User: How does a binder grip a surface of strands and loops where greasy side chains lie among polar groups? The target is the ATP synthase epsilon chain from Proteocatella: MSTFRLQIVTPDQLFMDEEVEALIVRTTEGELTILKDHIDFVSNLKIHVAGVKQKGKIRKAAIAGGILQNDKGVTTIISTAAEWSDKIDLQRAERARAESEKRMQMHRDNLNELKIAEYRLKKAINRINAVR

The starting design is a 66-residue minibinder: DFIDTSGMTRSEKRALLKRLKRESARMIRALISSGEPLDSPEFKARFKSIIRLVEEIVRVKRALRQ

Backbone model:
Amino acid sequence: MSTFRLQIVTPDQLFMDEEVEALIVRTTEGELTILKDHIDFVSNLKIHVAGVKQKGKIRKAAIAGGILQNDKGVTTIISTAAEWSDKIDLQRAERARAESEKRMQMHRDNLNELKIAEYRLKKAINRINAVR
Amino acid sequence: DFIDTSGMTRSEKRALLKRLKRESARMIRALISSGEPLDSPEFKARFKSIIRLVEEIVRVKRALRQ
Repeated sequence: MSTFRLQIVTPDQLFMDEEVEALIVRTTEGELTILKDHIDFVSNLKIHVAGVKQKGKIRKAAIAGGILQNDKGVTTIISTAAEWSDKIDLQRAERARAESEKRMQMHRDNLNELKIAEYRLKKAINRINAVR
Repeated sequence: DFIDTSGMTRSEKRALLKRLKRESARMIRALISSGEPLDSPEFKARFKSIIRLVEEIVRVKRALRQ
């Protein structure tokens, strides 16, 4: 089966660095599937649930936005956070969602704090969606 | 170019790891939020620097595992 190298980089670790068959992501321009021999490019990623195909199986990962680069057969994602769907604690993700909603209400008159809370809310919702 | 940890105590390695994690988080957030042209040489250089920094974090973590 045709494969390419996929690296997923977060602040504290190399979340993934393995050969994969396909990567399914959501960019700011839309959904994109990367296969072996995809052309070189760089794009911004939304907060989304990515699909990673390995050995005929698709594994889902919650990606908290970031940058996607394809460069000479190596695909790299840099993100602030990444989490495999099967490692997400749903109850903890639900608590994060509720806390973010509370902070949005608390800081409704502070634009900077509101933007931070909105980002955290989107991230928490994405983690919940990844579990399903 | 990787940091030599062979003379460090476990406490020193942990302090180094904490600093590297903070720096990688700062660099990643700055890159993502910068609004720089994605095809600029400066953006590409920062992208590579982040990868190298996280590789350093992995090596320090490995040194701590023993």

Expert: It must cover the nonpolar patches without stranding polar groups away from water. Here two helices lie across the target's P11, I67 and I78, with D12 nearby. All structures and binding changes here are computed, not measured. Each trial is compared with the parent, the best design so far.

User: What do S24Y, F47K and V54Q do to the binder's affinity?

Expert: They lower it in the prediction, and no reliable complex emerges. In the parent, S24 hydrogen-bonds to the target's P11 backbone, F47 covers I67, Q69, T76 and I78, and V54 touches V9, Q13 and L14. Crowding or burial of polar groups could be responsible.

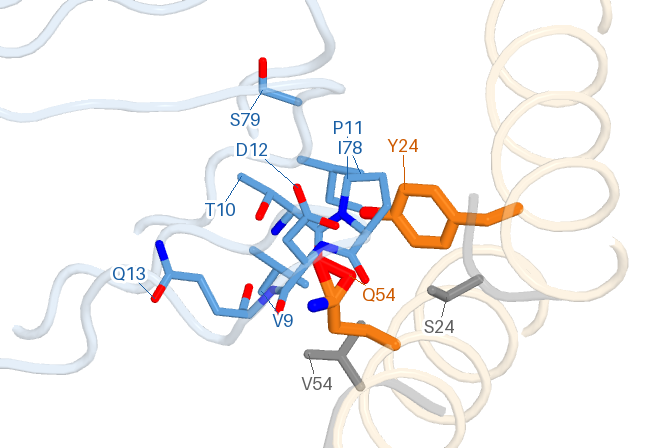
V54Q and S24Y near the target's V9, P11 and Q13, with old side chains gray, new ones orange and target residues blue. These views use one predicted model apiece and draw its polar contacts as dashes; the text counts only contacts that most of the models share.

User: After S24G, I28F and F47V, does binding go down?

Expert: Yes, predicted binding falls, with the placement uncertain. The binder's I28 normally fits against the target's T10, P11, I78 and T80. Phenylalanine may crowd that spot, valine offers less surface than F47, and glycine can loosen a helix. Their effects are inseparable here.

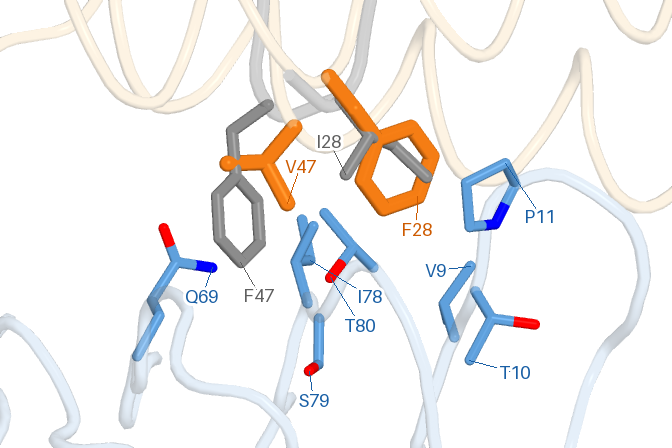
I28F and F47V beside the target's P11, Q69, I78 and T80.

User: Is the K61I variant predicted to bind more strongly?

Expert: No, it appears weaker and has no dependable pose. The binder's K61, in the second helix, hydrogen-bonds to the target's D12 backbone. An isoleucine side chain cannot, which probably explains the loss.

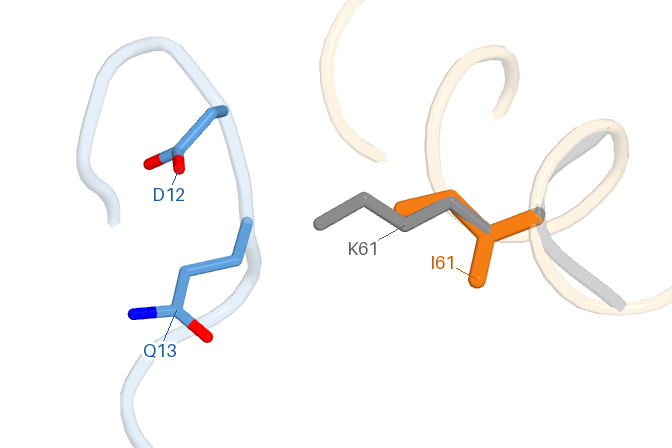
K61I, laid onto the parent's pose, near the target's D12 and Q13.

User: How does the variant with S24A and I57V compare with the parent?

Expert: It outperforms it in predicted affinity and becomes the parent. A24 gives up the hydrogen bond but still rests on the target's P11, while V57 meets D12, which I57 only grazed. The binder's I28 gains S79, and L31 and I32 gain I67, though V54 loses L14. Smaller side chains may let the helices settle closer, but neither mutation can claim the credit alone.

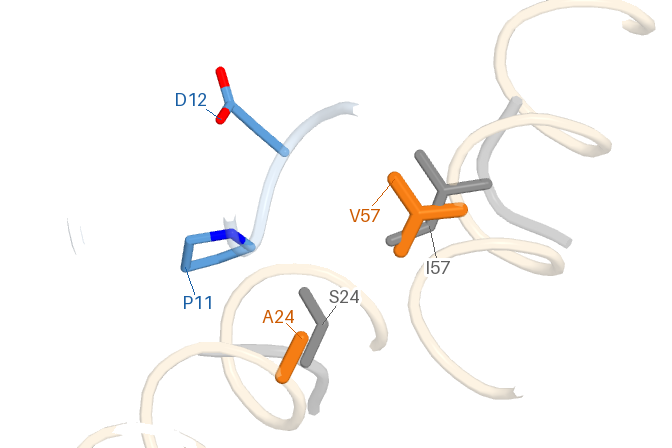
S24A and I57V next to the target's P11 and D12.

User: What happens to affinity with R29I and F43G?

Expert: Predicted affinity drops sharply. Binder position 29 only brushes the target's T80 either way, but F43 covers V42 and I67, and glycine loses both. Uncovering that nonpolar patch is the likelier cause.

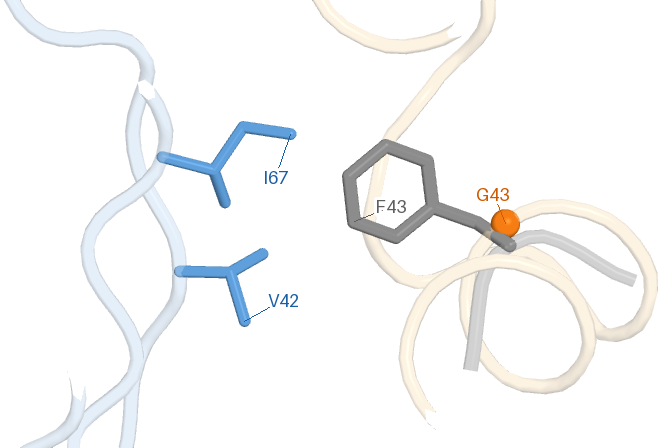
F43G by the target's V42 and I67.

User: Do K21E, K48R and E56D weaken binding?

Expert: Yes, greatly, according to the prediction, which finds no convincing pose. The binder's K21 lies against the target's D12, so glutamate there could be repelled. K48 and E56 have no lasting target contact, though their mutations may contribute.

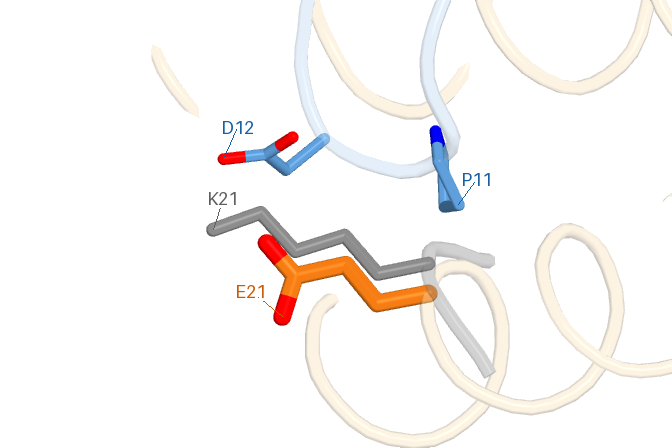
K21E near the target's P11 and D12.

User: Are I28L and K61R expected to tighten binding?

Expert: No, the variant appears much weaker. L28 keeps the target's I78, S79 and T80 but loses P11. R61 retains the backbone hydrogen bond and adds packing on D12, and the binder's K21 gains a salt bridge to D12. Isoleucine's shape may matter at 28, but these contacts don't readily explain so large a drop.

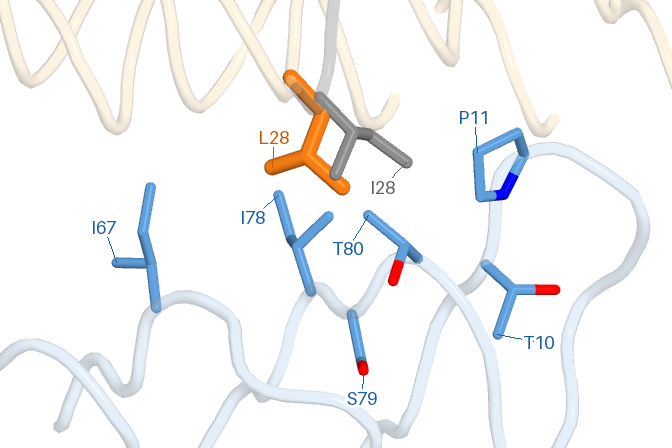
I28L among the target's P11, I78, S79 and T80.

User: Where does I32E stand against the parent?

Expert: Ahead in predicted affinity, so it is carried forward. At the end of the first helix, E32 preserves isoleucine's contacts with the target's G66 and I67 and adds a hydrogen bond to the G66 backbone. Glutamate can pack with its carbon stem while its tip accepts a bond, which apparently outweighs the binder's V58 losing Q13.

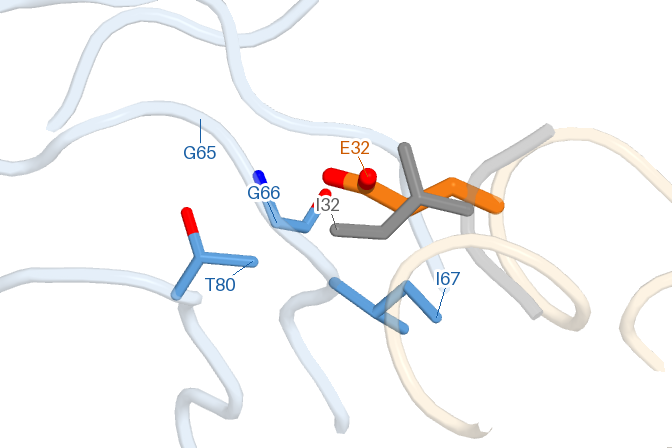
I32E beside the target's G66 and I67.

User: What effect do K44R and L53I have on affinity?

Expert: Nothing meaningful is predicted, and the parent stays. Both are conservative mutations in the second helix, and neither position holds a steady target contact before or after.

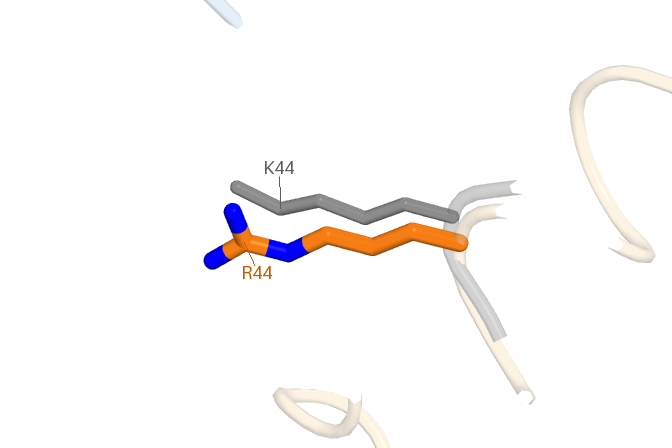
K44R, with no target residue close enough to draw.

User: Does binding fall after L16A and R52D?

Expert: No, predicted binding stays level, and neither is kept. Both positions lack persistent target contacts, which may be why even a charge reversal is tolerated. The binder's V57 loses the target's D12 at no evident cost.

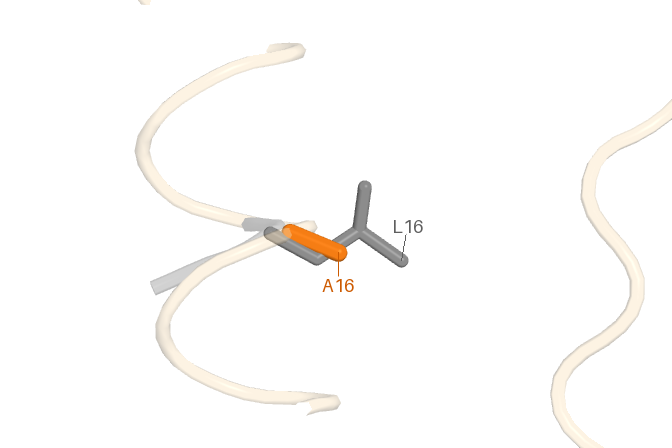
L16A, with no target residue near enough to show.

User: Is the variant with A25G, L31I and F43P predicted to bind better?

Expert: No, it appears far weaker. G25 nearly loses the target's P11, and P43 loses V42 and I67, although I31 still touches I67 and the binder's L38 gains N44. Glycine and proline can also destabilize helices. This second loss involving F43 suggests its ring matters, without isolating it.

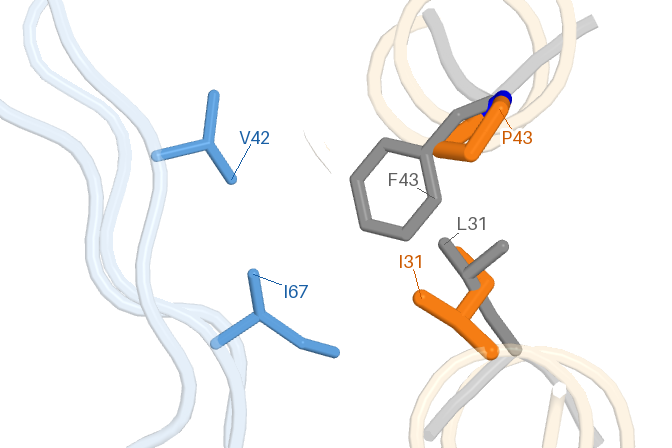
L31I and F43P near the target's V42 and I67.

User: How does the variant with F47L and V54Y measure up?

Expert: It falls far short of the parent's predicted affinity, with no trustworthy placement. Leucine may not span the target's I67, Q69, T76 and I78 as F47 does, and tyrosine may be too large for V54's place against V9, T10 and Q13.

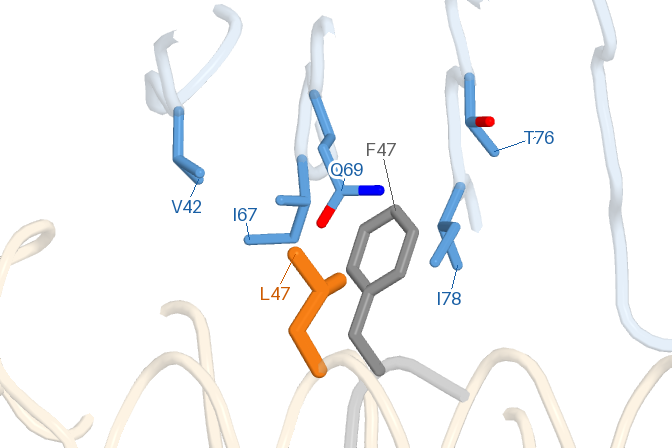
F47L facing the target's I67, Q69, T76 and I78.

User: What does K44R alone do to affinity?

Expert: Computed affinity holds steady, so the parent remains. Both side chains are positive, and neither engages the target consistently here.

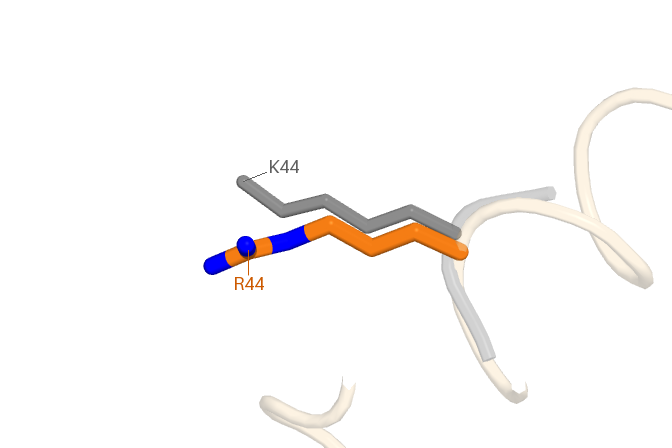
K44R, with no target residue within drawing range.

User: With I51V and V57I, does binding go down?

Expert: Yes, it is predicted to. Binder position 51 skims the target's T76 and I78 either way, while restoring isoleucine at 57 trades contact with D12 for P11. That fits the earlier gain that included V57, so the extra bulk is the likelier cause.

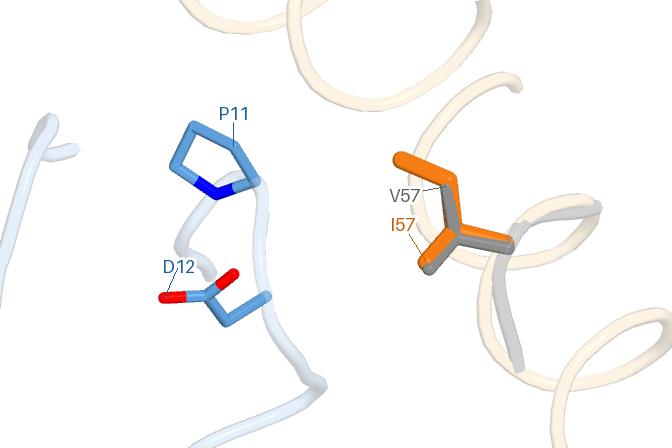
V57I beside the target's P11 and D12.

User: Are S11A, G35D and I51V predicted to strengthen binding?

Expert: Yes, the variant appears stronger and becomes the parent. Binder positions 11 and 35 make no steady target contact, and V51 still only skims T76 and I78, so these contacts don't explain the gain. Alanine may stabilize the first helix, or aspartate the loop. I51V appearing here too points further toward V57I in the previous loss.

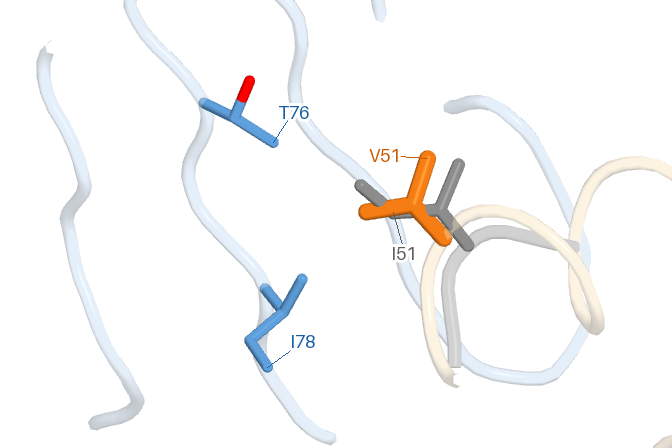
I51V near the target's T76 and I78.

User: How does K44R compare with this parent?

Expert: It matches it closely in predicted affinity and is not kept. In this parent, K44 forms a salt bridge with the target's D71, whereas R44 merely brushes Q69. The bridge seems to add little, as is common for charge pairs exposed to water.

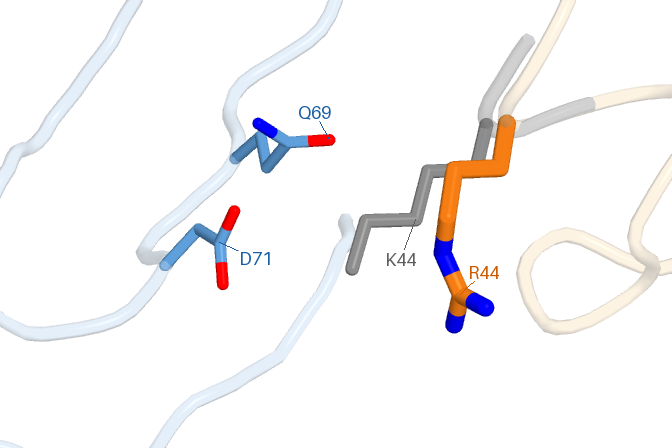
K44R near the target's Q69 and D71.

User: Which design is best overall, and what does this target want?

Expert: The best carries S11A, S24A, I32E, G35D, I51V and I57V: DFIDTSGMTRAEKRALLKRLKREAARMIRALESSDEPLDSPEFKARFKSIVRLVEEVVRVKRALRQ

It is predicted to bind far better than the start, with a confidently modelled interface.

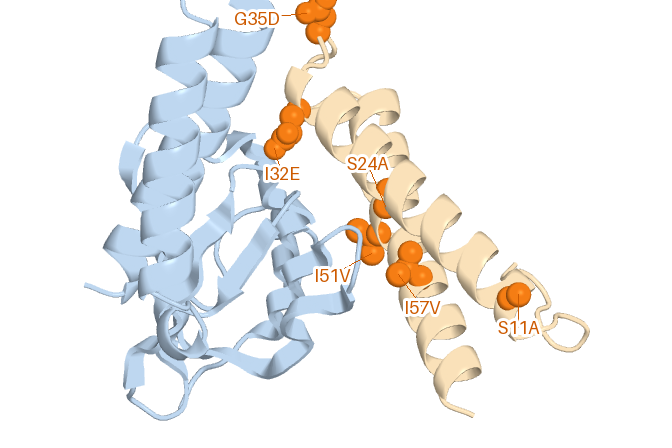
The final complex, with the target pale blue, the binder pale orange and side chains that differ from the start as orange spheres.

The predictions favor a nonpolar center, with the binder's F43 over the target's V42 and I67, F47 over I67 and I78, I28 against P11, and V54 against V9. Small side chains, A24, A25 and V57, suit the target's P11 and D12 loop. These preferences come from combined mutations, so each is tentative.

Single mutations support two hydrogen bonds to the target's backbone, from the binder's E32 to G66 and K61 to D12, while position 44 accepts lysine or arginine. The predictions lean against an acid at binder position 21, isoleucine at 61, large rings at 24, 28 or 54, and giving up either central phenylalanine.